Side-chain replacements in a nanobody against a RelE/ParE toxin

The nanobody covers a patch of strands and neighbouring helices and loops on a type II toxin-antitoxin system RelE/ParE family toxin from Methanosarcinales. Leucine, valine and aromatic side chains lie there among polar and charged ones. All structures and binding effects described here come from computation, not experiment.

Target sequence: MSFDVLVLPELFDRIPSELKQHIKSAIKELNDPFPGSGGNKKEIKGAGKVSYRLRVGNFRIFYNVDKDEKKVYVFDILTAEQAHKKYGRL

Starting nanobody: QLQLVESGGGLVQPGGSLRLSCEASGFQSSNLMMGWYRQAPGKQRELVAFIFTNSTPVYADSVKGRFTISRDNAKNTVYLQMNSLRPEDTAIYYCATLQFQNAGGLSNKYYWGKGTPVTVSS

Here is the predicted structure of the unmutated complex.
Amino acid sequence: MSFDVLVLPELFDRIPSELKQHIKSAIKELNDPFPGSGGNKKEIKGAGKVSYRLRVGNFRIFYNVDKDEKKVYVFDILTAEQAHKKYGRL
Amino acid sequence: QLQLVESGGGLVQPGGSLRLSCEASGFQSSNLMMGWYRQAPGKQRELVAFIFTNSTPVYADSVKGRFTISRDNAKNTVYLQMNSLRPEDTAIYYCATLQFQNAGGLSNKYYWGKGTPVTVSS
């Protein structure tokens, strides 16, 4: 089942230009947003909304999933260090 | 047809508060993401706050903790509560919508309001 992925272009402003296409390509694969056996996608427990994290190299992409509307909302793109400072150990 | 109407701007002293409103008409509300950008004289337009259809907010670092975005889906209206205002918040504030495109890709088509000026000065 394919999900529509929504992300603000401004979330890419902090990403080195040589990595932007790699990150954009990874975000497009969130059309299948649920964790599989690979471990790159992880559900974040204890959040108010259903939240997930996608690991892409040194980056962490945070998103919500709306199953009923089949939408994925990317709300943050951070390095591992930034993610640790902002959201703690995940 | 497609219209974004901002209101609530004005002159306020440092430390004061303002509440901006933006009503959208002619858009399909189920796909509507809305937010606020601002442009100060001589500067580029910058993101202030944005809210997804599921009410998830995104804020610029410079306004976190001071500004709060919210939406009323029944009215197709987004609000920006601006507290602890500083002179550097002086700008024209533009309502914007980013309409989702059902191509499985990244959405990037913006629609803009005319803007509402905010001046923070003694």

Numbering is sequential along each chain, not by an antibody scheme. Each step modifies the incumbent, the best design so far.

Q: Should F100K, in CDR3, go into the affinity-maturation round?

A: It is optional; predicted binding is about the same, and the incumbent stays. Lysine rests against target Asp4 and Leu6 as phenylalanine does, so its hydrocarbon stem may substitute for the ring.

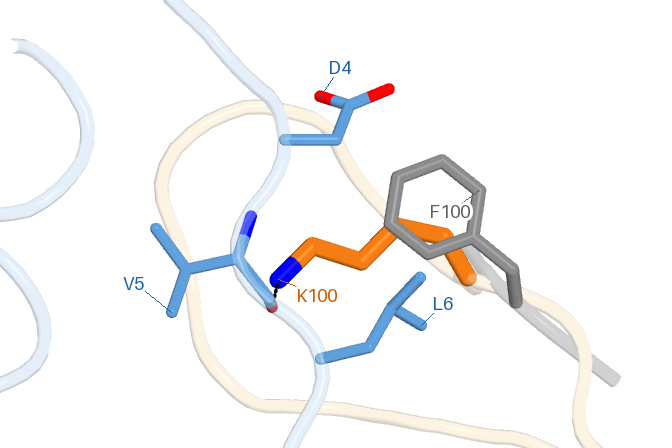
F100K beside target Asp4, Val5 and Leu6, with the old side chain gray, the new one orange and target residues blue. Only one of the repeated predictions is pictured each time, with dashes for its possible hydrogen bonds; the text goes by what most predictions agree on, which may be fewer bonds.

Q: Where does the CDR2 variant F52Y land relative to the incumbent?

A: Above it in predicted binding, so it takes over. The ring keeps its contacts with target Tyr73, Val74 and Phe75, adds Leu6, and now hydrogen-bonds to the backbone of Leu8 and Val74. The hydroxyl probably satisfies polar backbone groups within a greasy patch. Binder Leu47 also reaches target Leu8.

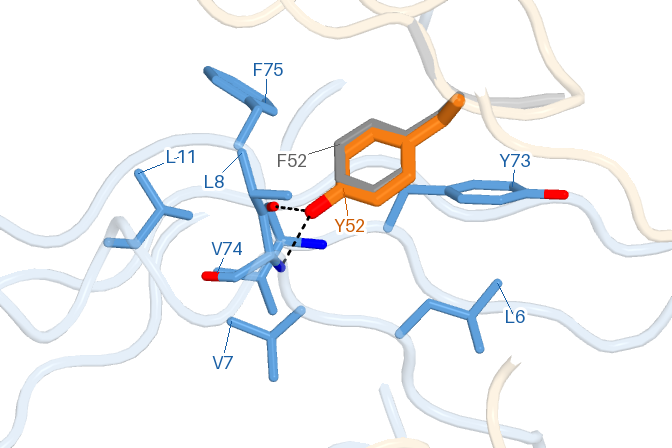
F52Y among target Leu6, Leu8, Tyr73, Val74 and Phe75.

Q: Is the interaction likely to be reinforced by F100I with Y110I, both in CDR3?

A: No, it is predicted to be severely undermined, and no reliable complex emerges. In the incumbent, Phe100 touches target Leu6 and Val7, while Tyr110 lies against target Pro9 and hydrogen-bonds to Glu10. Isoleucine cannot make that bond, but this step does not separate the replacements.

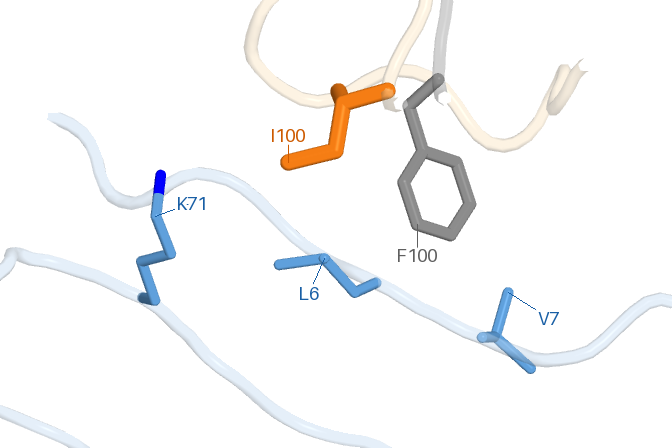
F100I near target Leu6, Val7 and Lys71.

Q: Does F100I with L106G, also in CDR3, disrupt association with the target?

A: No, modelled association is greatly promoted, and both replacements are carried forward. Ile100 holds target Leu6 and Val7, while Gly106 gives up leucine's contacts with target Val7, Lys24 and Lys28. Binder Asn102 and Ala103 gain hydrogen bonds to the backbone of target Val5, and binder Lys64 meets target Lys86. Less bulk and more flexibility may let CDR3 settle along the strand. The result also casts suspicion on Y110I in the previous step.

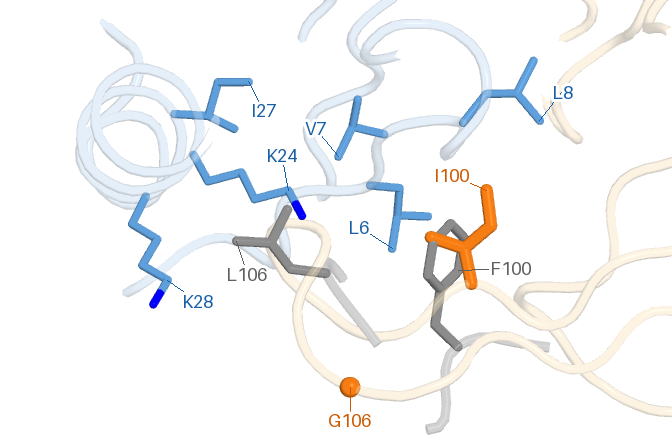
F100I and L106G with target Leu6, Val7, Lys24 and Lys28.

Q: If we make the reversal I100F, do we lose affinity?

A: Yes, predicted affinity falls, and Ile100 stays. The ring finds no lasting contact, and the loop's bonds to target Val5 disappear, despite added packing by binder Tyr52 and Tyr110. With Gly106 present, isoleucine itself contributes, perhaps by positioning the loop.

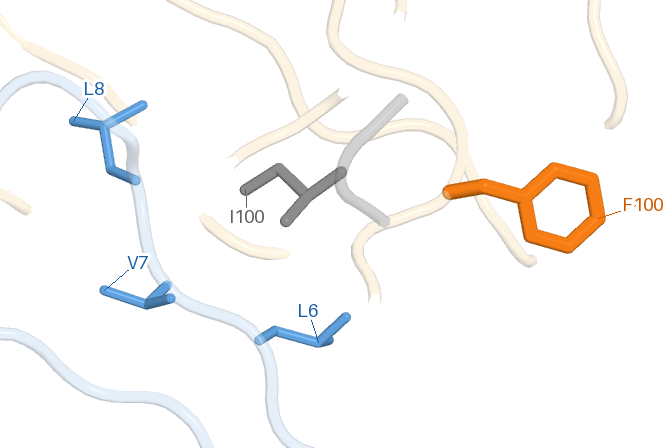
I100F beside target Leu6, Val7 and Leu8.

Q: Do F50D and T53S together, in CDR2, make this a better binder?

A: No, a far worse one by prediction, with no dependable placement on the target. The incumbent's Phe50 covers target Leu8, and its Thr53 hydrogen-bonds to target Tyr73. Serine keeps a hydroxyl, whereas aspartate puts charge against a leucine, making F50D the likelier cause, though neither is tested alone.

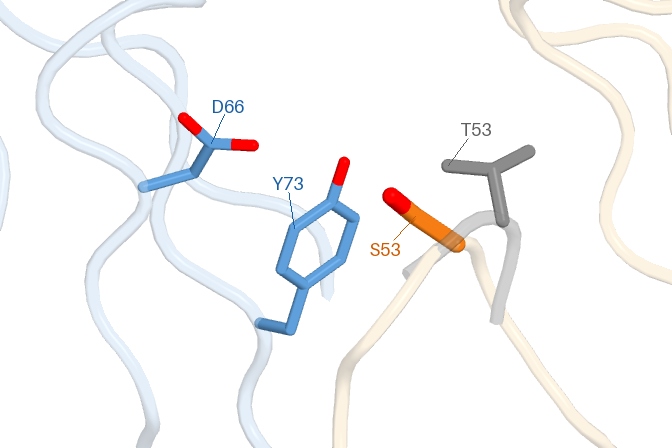
T53S near target Asp66 and Tyr73, with the variant laid onto the incumbent's pose.

Q: Should I100E go into the affinity-maturation round?

A: No; it is predicted to undermine binding. Glutamate still touches target Leu6 and forms a salt bridge with Lys71, but leaves Val7. Binder Met33 and Asn54 also lose their packing against target Leu6 and Lys49, respectively. The charge pair apparently cannot repay the lost packing.

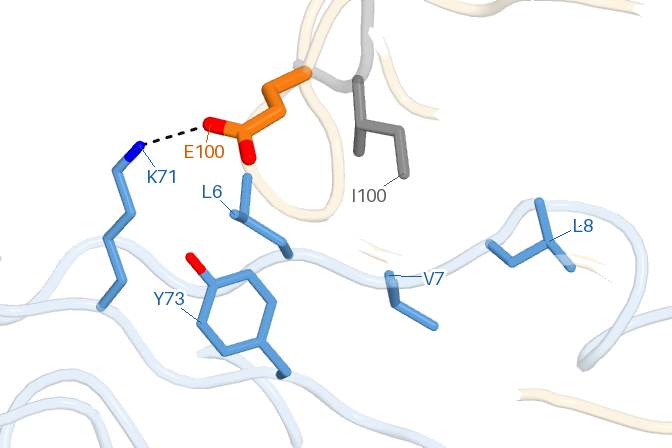
I100E with target Leu6, Val7 and Lys71.

Q: Where does the CDR3 variant G104F land relative to the incumbent?

A: Below it in computed binding. Glycine only grazes target Val5 and Val7, whereas phenylalanine reaches Val7, Phe12, Lys24, Ile27 and Lys28. However, binder Ile100 loses target Val7, and binder Asn102 loses its bond to target Val5. The ring may gain its contacts by unseating the loop.

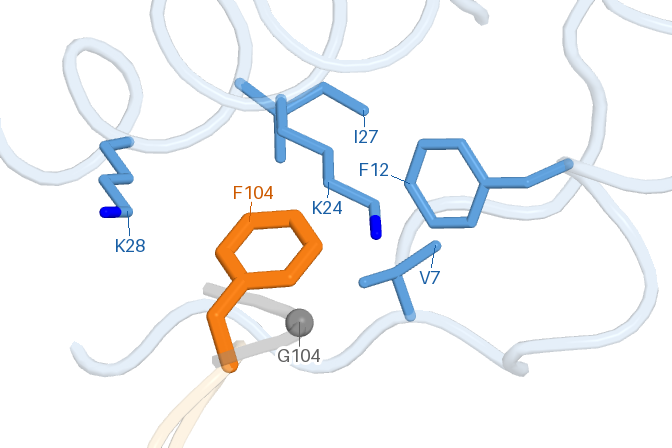
G104F among target Val7, Phe12, Lys24, Ile27 and Lys28.

Q: Is the interaction likely to be reinforced by M33N, in CDR1?

A: Yes, it is predicted to be reinforced, and this variant becomes the incumbent. Methionine leans on target Leu6, asparagine has no stable partner on the target, and binder Ile100 loses target Val7. The contacts do not explain the gain.

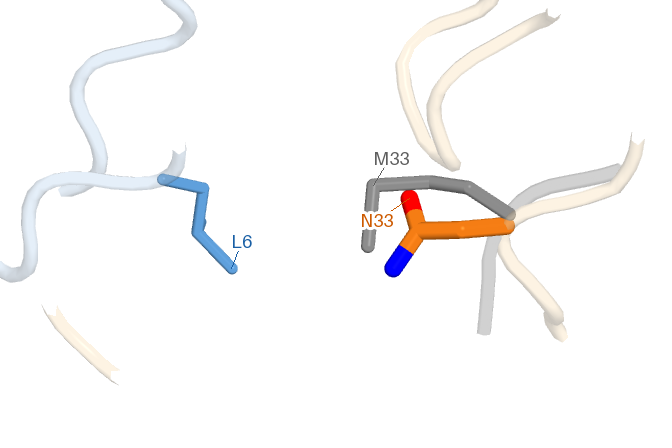
M33N beside target Leu6.

Q: Does I100T with G104N disrupt association with the target?

A: Yes, modelled association is badly disrupted. Thr100 loses isoleucine's hold on target Leu6, and Asn104 makes no persistent contact where glycine brushes target Lys28. Lost hydrophobic packing is a plausible cause, but either replacement could contribute.

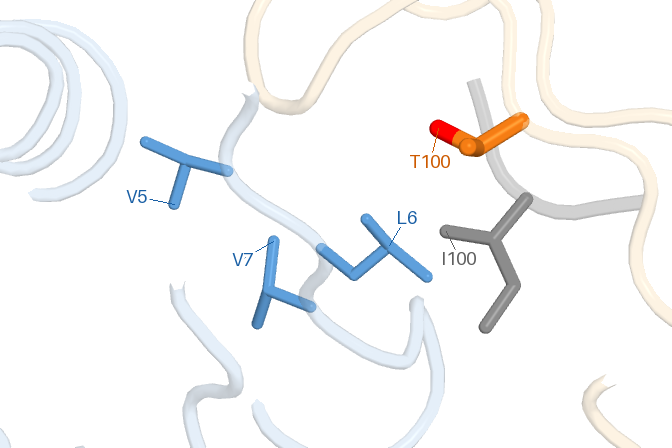
I100T near target Val5, Leu6 and Val7.

Q: If we make Y52K, do we lose affinity?

A: Yes, expected affinity falls sharply, and the binding geometry becomes uncertain. Tyr52 bonds to the backbone of target Leu8 and Val74 while pressing against Tyr73 and Val74. A flexible, charged lysine probably cannot replace a ring that holds its hydroxyl in place.

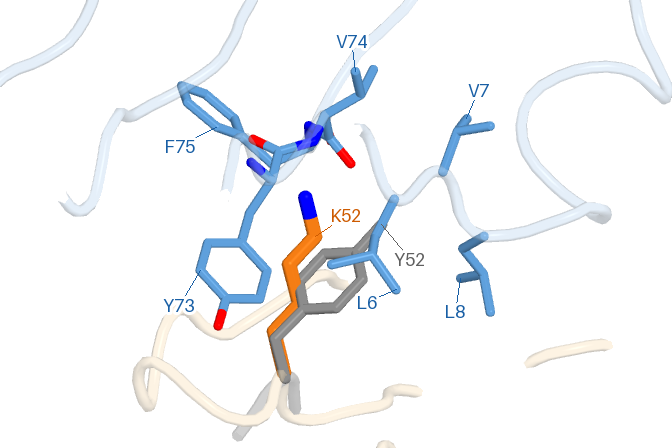
Y52K near target Leu8, Tyr73 and Val74, with the variant laid onto the incumbent's pose.

Q: Does V58Y, in CDR2, make this a better binder?

A: No, the prediction is a much worse one. Valine fits against target Leu8 and Phe75; tyrosine keeps Leu8 but trades Phe75 for Leu11. Binder Asn54 also loses its hydrogen bond to target Asn64. The ring seems too large for this site.

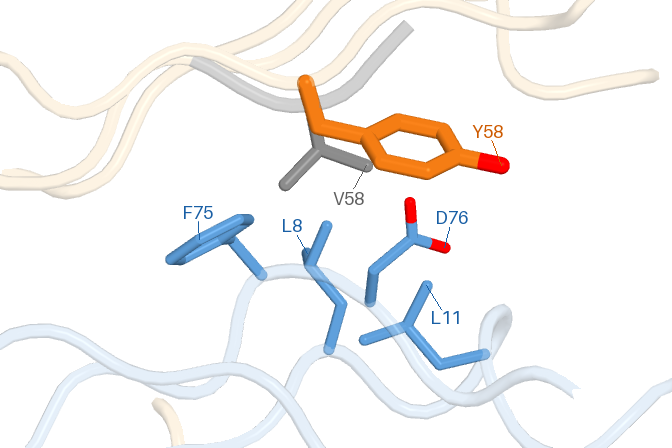
V58Y with target Leu8, Leu11 and Phe75.

Q: Should V58T go into the affinity-maturation round?

A: No; computed binding weakens. Threonine is close to valine in size and hydrogen-bonds to the backbone of target Phe75, but the packing against Leu8 and Phe75 is gone. Together with V58Y, this suggests a need for both compactness and nonpolar character.

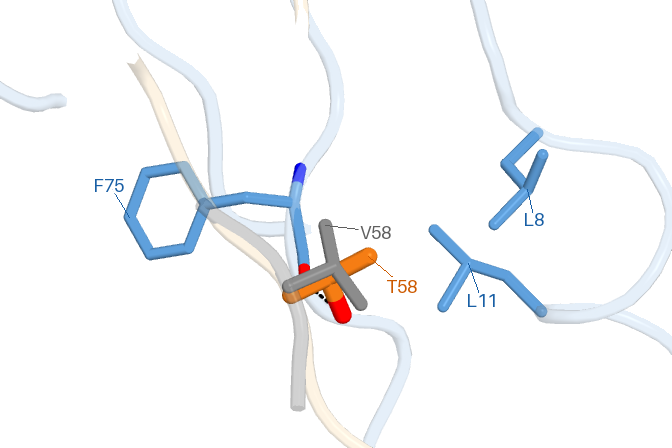
V58T with target Leu8, Leu11 and Phe75.

Q: Where does the variant with Y52K and the CDR3 replacement N102G land relative to the incumbent?

A: Far below it in the prediction, without a trustworthy bound structure. It removes both the Tyr52 ring and the asparagine that bonds to target Val5. Y52K alone already carries a large penalty, so the effect of N102G remains unknown.

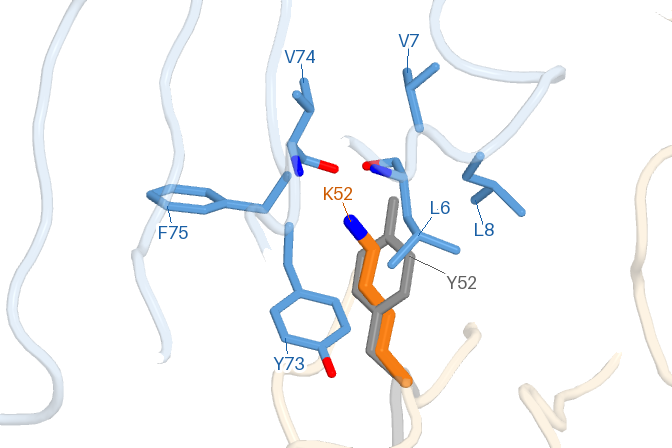
Y52K from the paired variant, laid onto the incumbent's pose near target Leu8, Tyr73 and Val74.

Q: Is the interaction likely to be reinforced by N54R, in CDR2?

A: No, it is expected to be greatly undermined. Asn54 touches target Tyr73, hydrogen-bonds to Asn64 and makes a backbone hydrogen bond with Lys49. Arginine instead forms salt bridges with target Asp66 and Asp68, and the nanobody shifts. Binder Tyr52 and Ser55 gain contacts, but its Lys64, Leu98 and Ala103 lose interactions with target Lys86, Pro9 and Val5, respectively. Accommodating the long side chain appears to cost fit elsewhere.

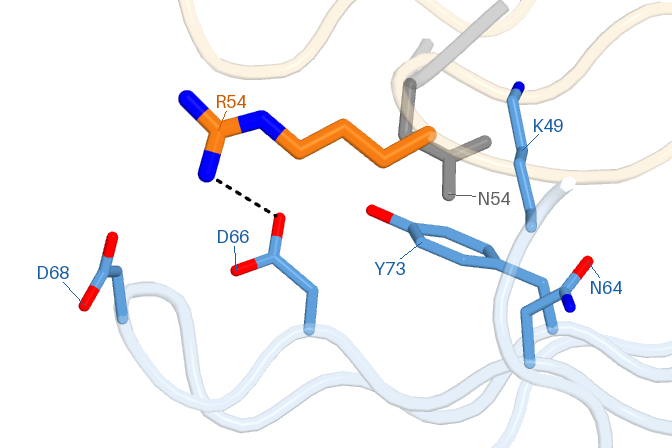
N54R among target Lys49, Asn64, Asp66, Asp68 and Tyr73.

Q: Does I100N disrupt association with the target?

A: Yes, predicted association is strongly disrupted. Asparagine loses isoleucine's contact with target Leu6, although binder Ala103 picks up target Ile27. A short polar side chain seems poorly suited to this nonpolar spot.

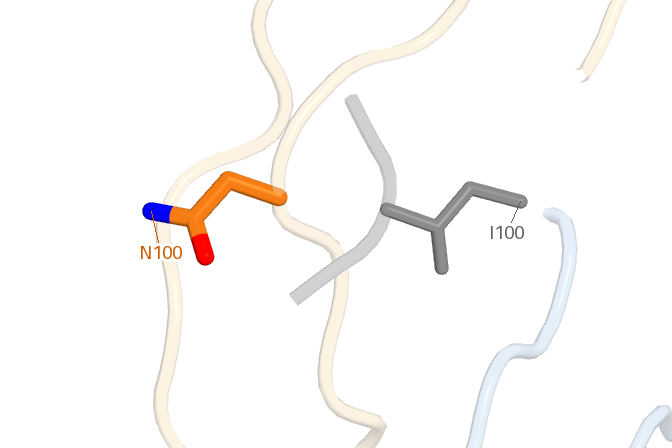
I100N, with the old binder laid onto the new pose and no target residue close enough to draw.

Q: If we make N54D, do we lose affinity?

A: No, predicted affinity is kept, though the incumbent stays. Aspartate preserves the backbone bond with target Lys49 and the contact with Tyr73, dropping the bond to Asn64. Set beside N54R, this suggests that a short side chain matters more than that bond.

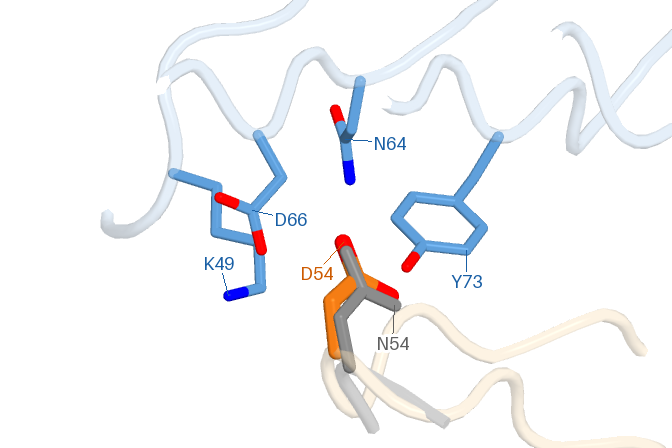
N54D among target Lys49, Asn64, Asp66 and Tyr73.

The best design in the series carries M33N, F52Y, F100I and L106G, and is predicted to bind far better than the start, with a confidently modelled interface.

Final nanobody: QLQLVESGGGLVQPGGSLRLSCEASGFQSSNLNMGWYRQAPGKQRELVAFIYTNSTPVYADSVKGRFTISRDNAKNTVYLQMNSLRPEDTAIYYCATLQIQNAGGGSNKYYWGKGTPVTVSS

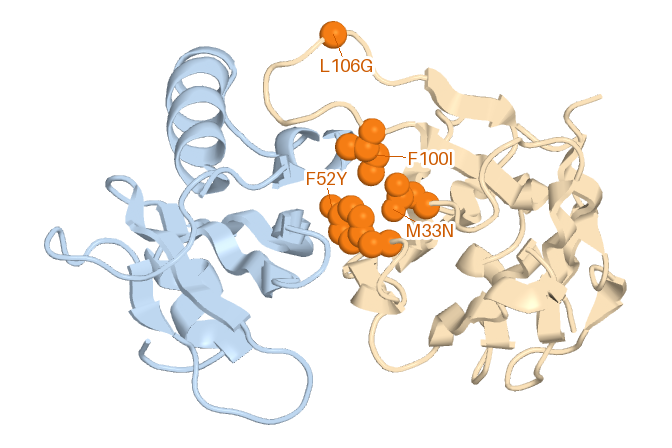
The final complex, with the target pale blue, the binder pale orange and side chains that differ from the start as orange spheres.

The predictions favor a binder that covers the target's hydrophobic patch while bonding to its backbone. In CDR2, that means tyrosine at 52, a short side chain such as asparagine or aspartate at 54, and compact, nonpolar valine at 58 against target Leu8 and Phe75. In CDR3, they favor Ile100 against target Leu6, together with Gly104 and Gly106, in a loop that bonds to target Val5. Asparagine is preferred to methionine at binder position 33, for unclear reasons. Binder Phe50 on target Leu8 and binder Tyr110 on target Glu10 look worth keeping, although the evidence comes from paired replacements. The predictions disfavor lysine at 52, arginine at 54, large rings at 58 or 104, and trading packing at 58 or 100 for polarity, even when a new hydrogen bond or salt bridge forms.